# Reshaping a nanobody against a glyoxalase

The target was a glyoxalase from Alteromonadales: MSDKIGEMAWLDLTVDNATEVKDFYQRVIGWQVENVAMGDHNDYVMKSPDSGEAISGICHAKGVNASMPATWLPYFLVKDINDAVANVIELGGELLTEIKQVGKDKHVVIKDPAGAVCSLYQQG

The binder began as this nanobody, numbered sequentially rather than by an antibody scheme: QLQLVESGGGLVQAGGSMRLSCAASGTLGYYFMGWHRQAPGKQRELVAKISSTGTRYDDSVKGRFTISRDNTKNTVYLQMNSLKVEDTAVYYCAAIVISYNAKQYWGQGTQVTVSS

Predicted complex (target, then binder):
Amino acid sequence: MSDKIGEMAWLDLTVDNATEVKDFYQRVIGWQVENVAMGDHNDYVMKSPDSGEAISGICHAKGVNASMPATWLPYFLVKDINDAVANVIELGGELLTEIKQVGKDKHVVIKDPAGAVCSLYQQG
Amino acid sequence: QLQLVESGGGLVQAGGSMRLSCAASGTLGYYFMGWHRQAPGKQRELVAKISSTGTRYDDSVKGRFTISRDNTKNTVYLQMNSLKVEDTAVYYCAAIVISYNAKQYWGQGTQVTVSS
């Protein structure tokens, strides 16, 4: 099995009113909801009604998330996040966050020259 | 909060096989999962990872170990073949739940002891 560089690894949405928004998408799309306990609140995993597979996340905007735009965030796999970031800057994009690390994985939120937002994810 | 519970460890003779299981409290299809191990006196090290994008193995276990998952049972497996004494360790299931503030979760560990 090989790495799937360039593929979308995840999709999530971070908003102030995540409880209301997950109800919205449950009604609009027909996703099933799984609660994810976060201590003092729940975030949500949205699942296909047919397969039960996880499709997206809907999370509350808390802490460092408070300044992010309310937009769906795809996570695209990159081979080398430092090289990717260098290209983002050179090609007229910008970083919206620092490079974050979790375990040996790294990710960063970027804006492209048209203003569209996505996340880049490097597996360690 | 994601909970991970490992099982399947124990004593096995060198050259033998063993399968570890990791039951997750939530749907598996949206996070990276892996097995790590910690031998006595050593640092915890990655053994294998699995995600929707594929699998990866440490060079020391490549060809002998296979990671897999069963989404219907929310379970990740580590099939360990051709076991060596140096594979003796506590094996931990780990998961990274992808989000803007991603976190890494750990199981409690299961002991694998390979005797000569």

All structures and binding effects here were computed, not measured.

## Mutant 1: G26->K and F32->P

We began in the binder's CDR1, with G26->K and F32->P. The glycine only grazed target E34, while the phenylalanine rested against target Y121 and Q123. Predicted affinity fell, so the starting design remained the parent, our best design so far. No reliable pose emerged. Losing the ring or constraining the backbone could have hurt, but the substitutions were not separated.

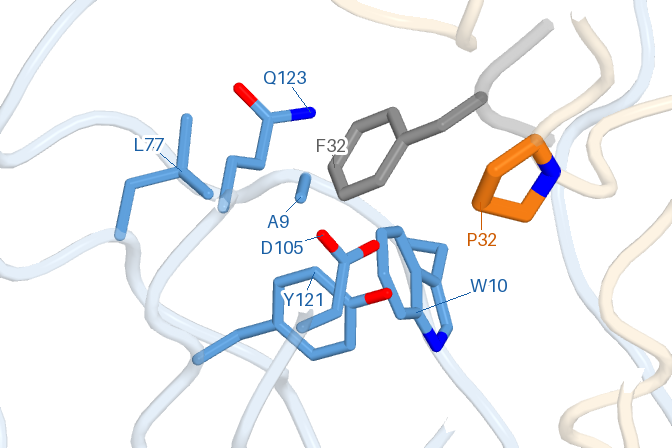
F32->P, with the old side chain gray, the new one orange, and target residues including Y121 and Q123 blue. In every panel, a dashed line is a polar contact in that particular model; the text goes by what most predictions agree on, which may be fewer bonds.

## Mutant 2: K103->L

In CDR3, K103->L replaced a lysine that just brushed target V102. The predicted effect was negative, and lysine stayed. The mutant could not be placed with confidence, and so faint an original contact did not explain the loss.

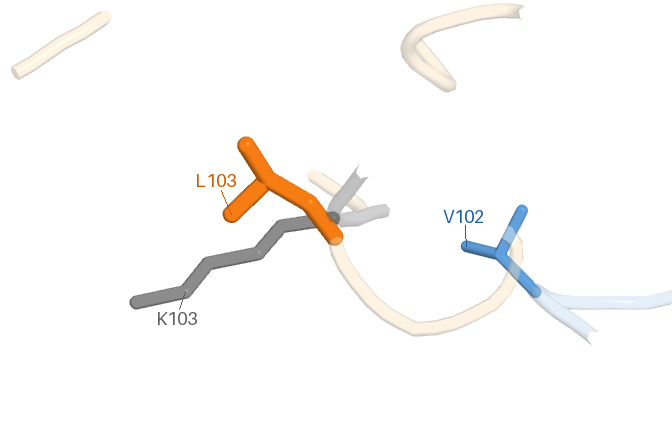
K103->L near target V102, with the mutant laid onto the parent's pose.

## Mutant 3: F32->L

What about F32->L, which kept a hydrophobic residue where the ring had met target Y121 and Q123? Predicted binding was reduced, and the parent stood. The new pose was uncertain, but hydrophobicity alone was apparently not enough: a flat ring may have fitted this surface better than a branched chain.

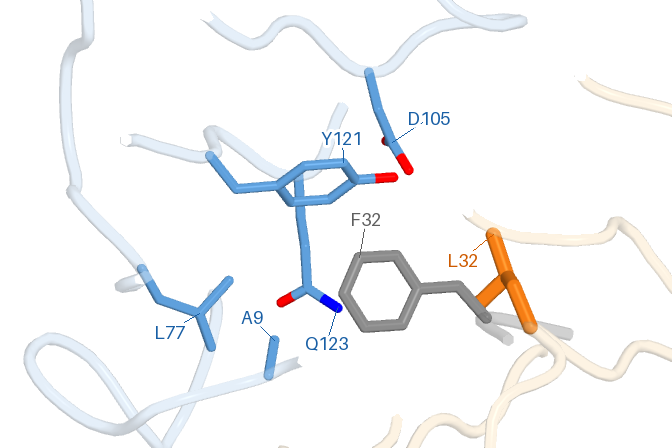
F32->L beside target A9, Y121 and Q123.

## Mutant 4: T27->Q and I98->L

Next came T27->Q in CDR1 with I98->L in CDR3. The threonine hydrogen-bonded to target E34, and the isoleucine lay against target W10, Y75 and Y121. The pair was predicted to weaken binding and was dropped. No dependable structure resulted. The longer glutamine may have spoiled the hydrogen-bond geometry, though either substitution could have been responsible.

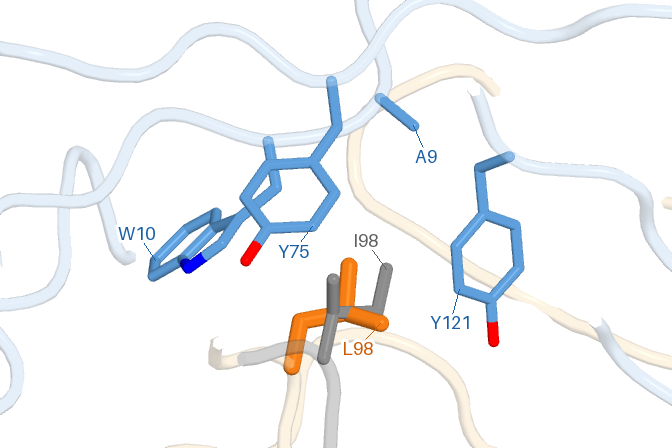
I98->L among target W10, Y75 and Y121.

## Mutant 5: N101->I

N101->I changed a CDR3 asparagine that hydrogen-bonded to target K100. Predicted affinity fell, leaving the parent in place. The new contacts could not be trusted, but an isoleucine side chain cannot form hydrogen bonds, so the position probably preferred a polar residue.

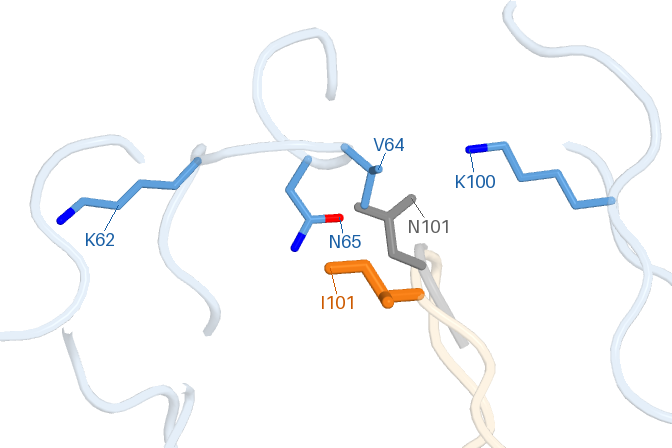
N101->I near target V64, N65 and K100.

## Mutant 6: Y100->T and Q104->L

Still in CDR3, Y100->T came with Q104->L. The tyrosine spread across target V64, N65, M68, T97, K100 and V109, with hydrogen bonds to Y75 and K100. The glutamine skimmed target V102 and G103. Predicted affinity rose, and this mutant became the parent.

Binder T100 kept the backbone hydrogen bonds to target Y75 and K100, still touched M68, and hydrogen-bonded to N65. Binder L104 stayed peripheral, while binder A102 gained contact with target H107. A smaller polar residue may have seated the loop better, although neither substitution was tested alone.

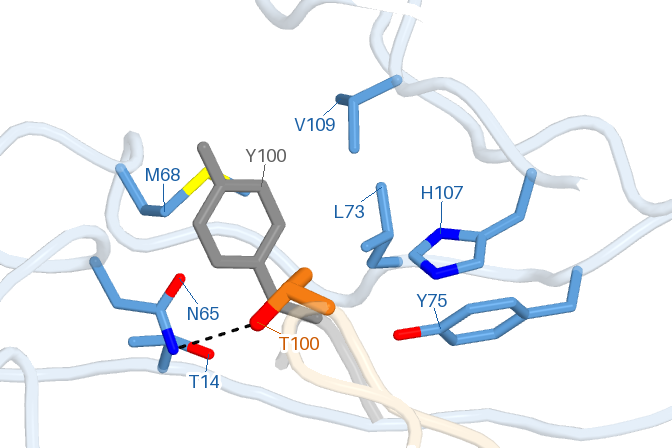
Y100->T among target T14, N65, M68 and Y75.

## Mutant 7: F32->T

F32->T put a small polar residue in place of the CDR1 ring next to target Y121 and Q123. It was predicted to weaken binding and was not kept. With no convincing pose, we could only infer that threonine covered too little of that surface.

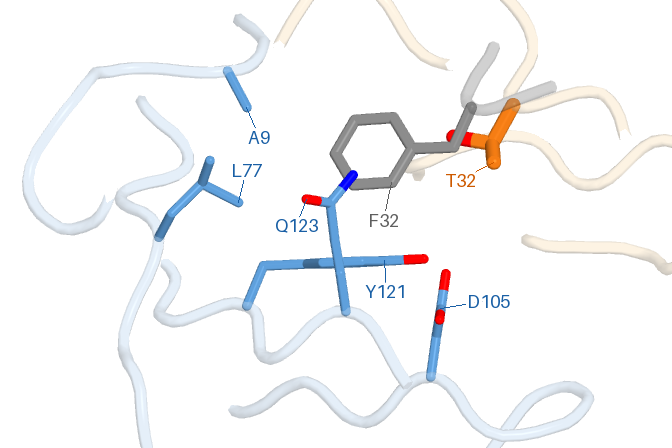
F32->T beside target L77, Y121 and Q123.

## Mutant 8: I98->L and N101->D

Here I98->L was paired with N101->D. The isoleucine contacted target W10, Y75 and Y121, and the asparagine now leaned on target V64. Predicted binding was essentially unchanged, so the parent stayed.

Leucine kept its packing with target W10 and Y121 but lost Y75 and a backbone hydrogen bond to W10. Aspartate still met target V64, and binder T53 lost its packing against target K4. Both exchanges roughly preserved size, which may explain the tolerance.

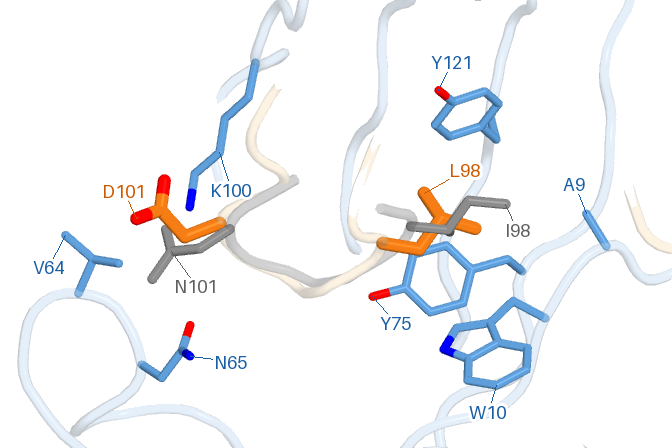
I98->L and N101->D with target W10, V64, Y75 and Y121.

## Mutant 9: A102->S

A102->S added a hydroxyl to a CDR3 alanine sitting against target V102 and H107. Predicted binding was improved, and serine was carried forward. It kept those contacts and added a hydrogen bond to H107, the likely source of the gain. Elsewhere, binder T53 reached target A9, while binder K49 lost its hydrogen bond to the backbone of target G124.

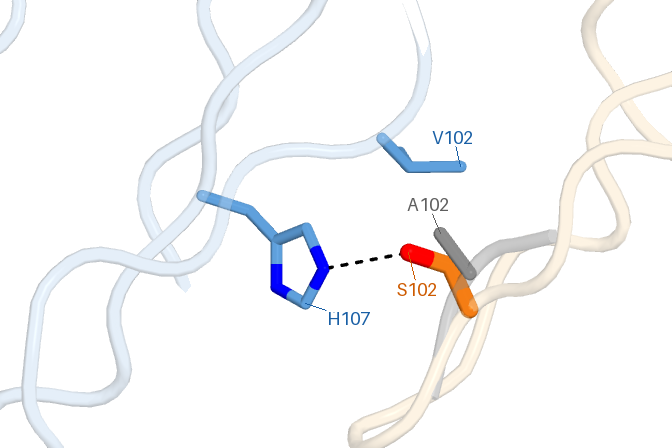
A102->S beside target V102 and H107.

## Mutant 10: Y30->F and G54->A

Y30->F removed the hydroxyl from a CDR1 tyrosine resting on target V45, and G54->A enlarged a CDR2 glycine with no lasting target contact. The predicted effect was negative, and neither was kept.

Phenylalanine shifted to target W10 and A54, and the new alanine met target K4. Meanwhile, binder T53 lost target A9 and L77. The new contacts may have come at the expense of CDR2's existing fit.

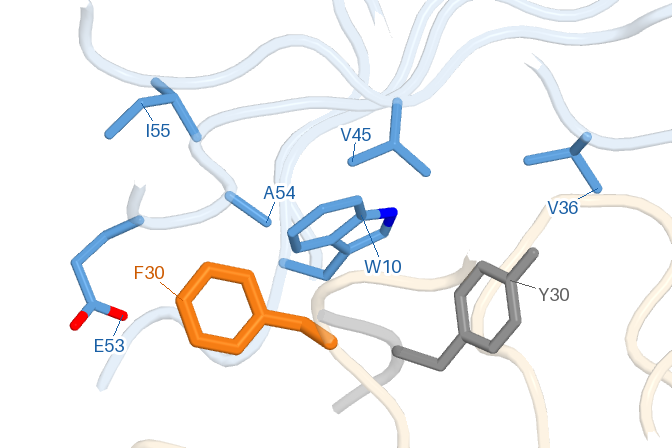
Y30->F among target W10, V45 and A54.

## Mutant 11: S99->R

S99->R replaced a CDR3 serine whose backbone hydrogen-bonded to target Y75. Predicted affinity fell sharply, and serine stayed. No credible binding arrangement emerged; a long, charged side chain probably found too little room there.

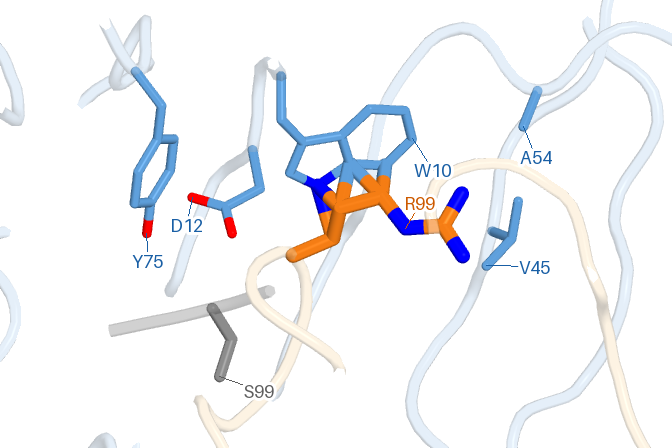
S99->R near target W10, D12 and Y75.

## Mutant 12: Y30->A, T53->V, R56->N and I98->L

This mutant combined Y30->A, T53->V, R56->N and I98->L. The tyrosine touched target V45, and the CDR2 threonine met target K4, A9 and L77. The arginine, also in CDR2, formed a salt bridge with target D3 and a hydrogen bond to G124. The isoleucine lay against target W10, Y75 and Y121. Together they were predicted to strengthen binding, and all four entered the parent.

Alanine contacted target W10 and V45, valine preserved threonine's packing, and leucine held target W10 and Y121. Asparagine hydrogen-bonded to the backbone of target M1. The D3 salt bridge disappeared, as did the one between binder K49 and target D105, while binder F32 gained target A9. Better nonpolar fit may have outweighed the lost charge pairs, but no single substitution could be credited.

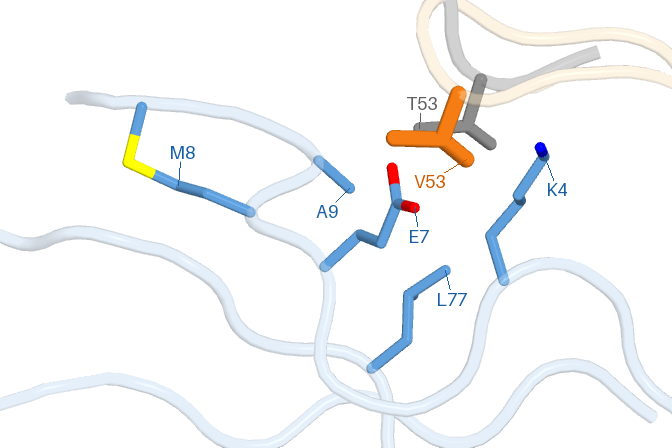
T53->V among target K4, E7, A9 and L77.

## Mutant 13: F32->Y and S99->Y

F32->Y and S99->Y introduced two tyrosines. The phenylalanine had nestled against target A9, L77, Y121 and Q123, and the serine's backbone hydrogen-bonded to target Y75. Predicted binding was greatly reduced, and the parent stood. The pose was unresolved. Crowding at binder position 99 would fit the arginine result, though the added hydroxyl at 32 might also have hurt.

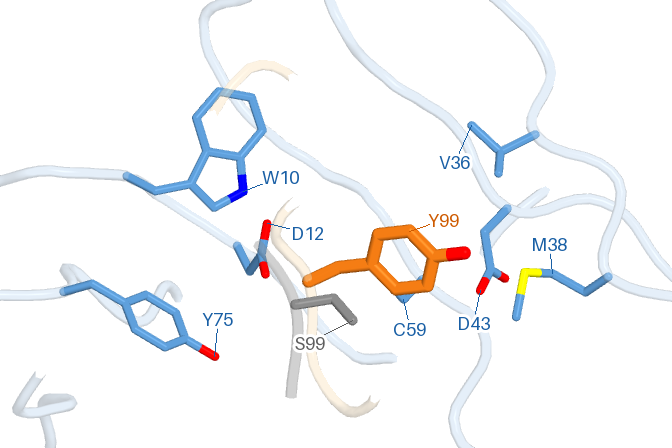
S99->Y near target W10, D12, C59 and Y75.

## Mutant 14: V97->L

V97->L lengthened a CDR3 valine that made no consistent contact with the target. Predicted affinity rose substantially, giving us a new parent.

Leucine reached target V36 and M38, and binder K103 also settled against M38, although binder S102 lost its packing with target H107. One extra carbon apparently let the side chain reach a hydrophobic patch that valine had left unused.

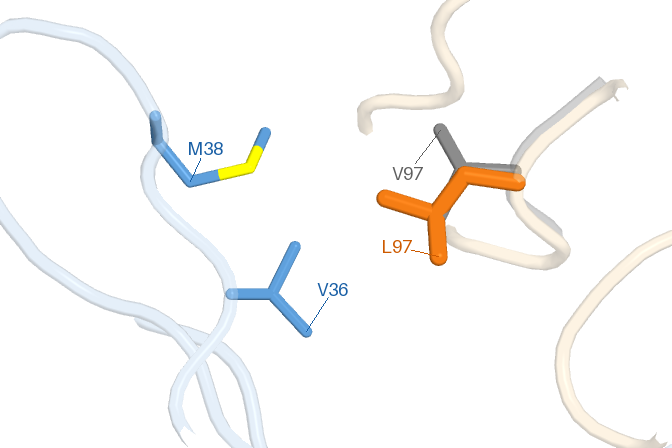
V97->L beside target V36 and M38.

## Mutant 15: D58->E

D58->E lengthened a CDR2 aspartate that lightly touched target M1. The predicted effect was about neutral, and aspartate was retained. Glutamate made no persistent target contact, suggesting that this position contributed little with either acid.

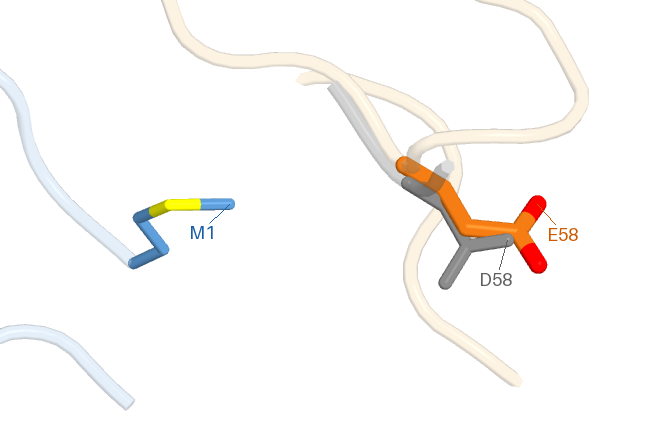
D58->E near target M1.

## Mutant 16: Y31->H

Y31->H exchanged a CDR1 tyrosine in only glancing contact with target V36. It was predicted to weaken binding markedly and was discarded.

Histidine found no stable partner. Binder L97 lost target V36, binder T27 lost target K47, and binder K49 lost target Q123, although binder S52 gained a hydrogen bond to target A9. The tyrosine may have supported the neighbouring loops, a role its direct contacts would not reveal.

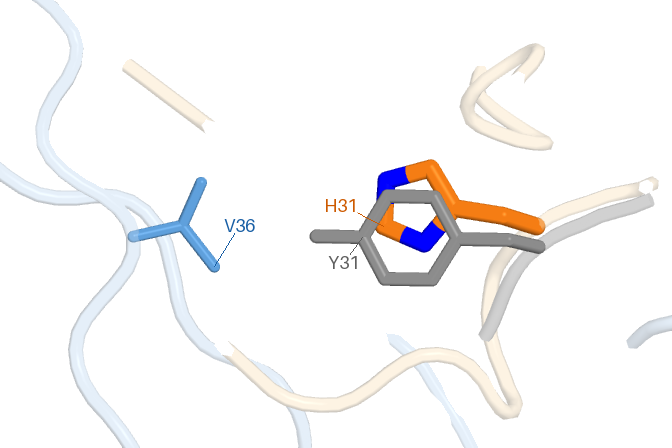
Y31->H near target V36.

## Mutant 17: N56->R, T100->Y, S102->A and L104->E

N56->R, T100->Y and S102->A restored starting residues, alongside L104->E. In the parent, asparagine touched target M1, threonine hydrogen-bonded to target T14, N65, Y75 and K100, and serine bonded to target H107. Leucine grazed target V102 and G103. The predicted effect was strongly negative, so the parent stayed.

Arginine regained its salt bridge with target D3, and binder K49 regained its own with target D105. Tyrosine reached target T97 and V109, and glutamate remained peripheral. But the hydrogen bonds to target T14, N65 and H107 vanished. They plausibly mattered more than the salt bridges, though the substitutions' shares could not be separated.

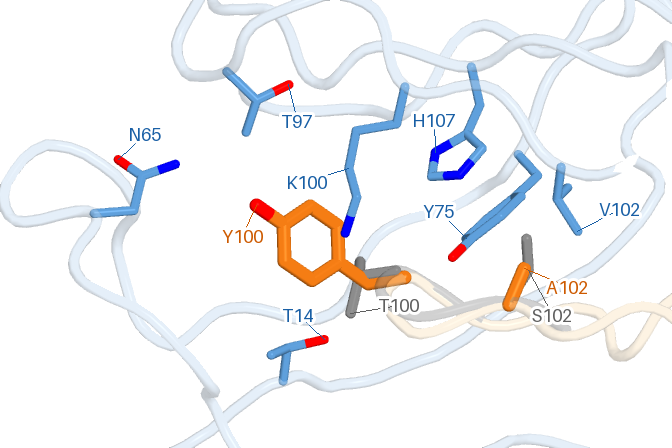
T100->Y and S102->A with target T14, N65, K100 and H107.

## Mutant 18: F32->S and S99->G

F32->S and S99->G shrank two binder residues. The phenylalanine lay against target A9, Y121 and Q123, while the serine now only skirted target D12, C59, Y75 and H107. Predicted affinity fell steeply, and neither was adopted.

Both new residues made only faint contacts. CDR2 rearranged its interactions, and binder L97 lost target V36. Removing the ring probably hurt, as before, and glycine may also have loosened CDR3.

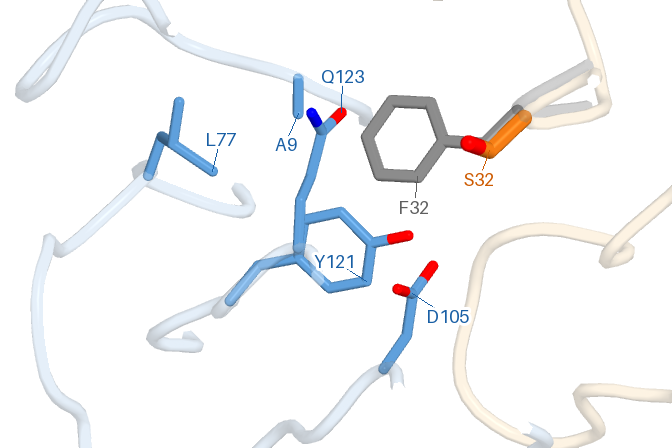
F32->S beside target A9, Y121 and Q123.

## The best design and what the predictions favored

Mutant 14 was the best overall, with a confidently modelled interface and predicted binding greatly improved over the start. It carried Y30->A, T53->V, R56->N, V97->L, I98->L, Y100->T, A102->S and Q104->L.

Its sequence was: QLQLVESGGGLVQAGGSMRLSCAASGTLGAYFMGWHRQAPGKQRELVAKISSVGTNYDDSVKGRFTISRDNTKNTVYLQMNSLKVEDTAVYYCAAILLSTNSKLYWGQGTQVTVSS

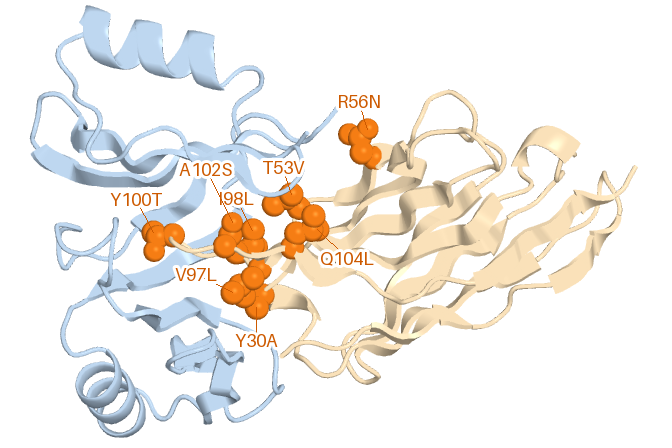
The final complex, with the target pale blue, the binder pale orange, and side chains that differ from the start as orange spheres.

So what did this target want? In the binder's CDR3, the predictions favored a leucine at 97 to reach target V36 and M38, and an aliphatic residue at 98 against target W10 and Y121. Small hydroxyl-bearing residues suited the next stretch: serine at 99, threonine at 100 bonding to target T14 and N65, and serine at 102 bonding to target H107. Of the gains, only those at 97 and 102 were isolated.

In CDR1, they favored keeping F32 against target Y121 and Q123, with Y31 beside it. The best design also kept binder T27 bonded to target E34, and set compact nonpolar residues at binder positions 30 and 53 against target W10 and A9, respectively.

The predictions argued against smaller, nonaromatic residues at binder position 32, bulk at 99, and hydrophobic replacements for binder N101 or K103. Overall, they favored close nonpolar packing and well-placed hydrogen bonds, even at the cost of salt bridges to target D3 and D105.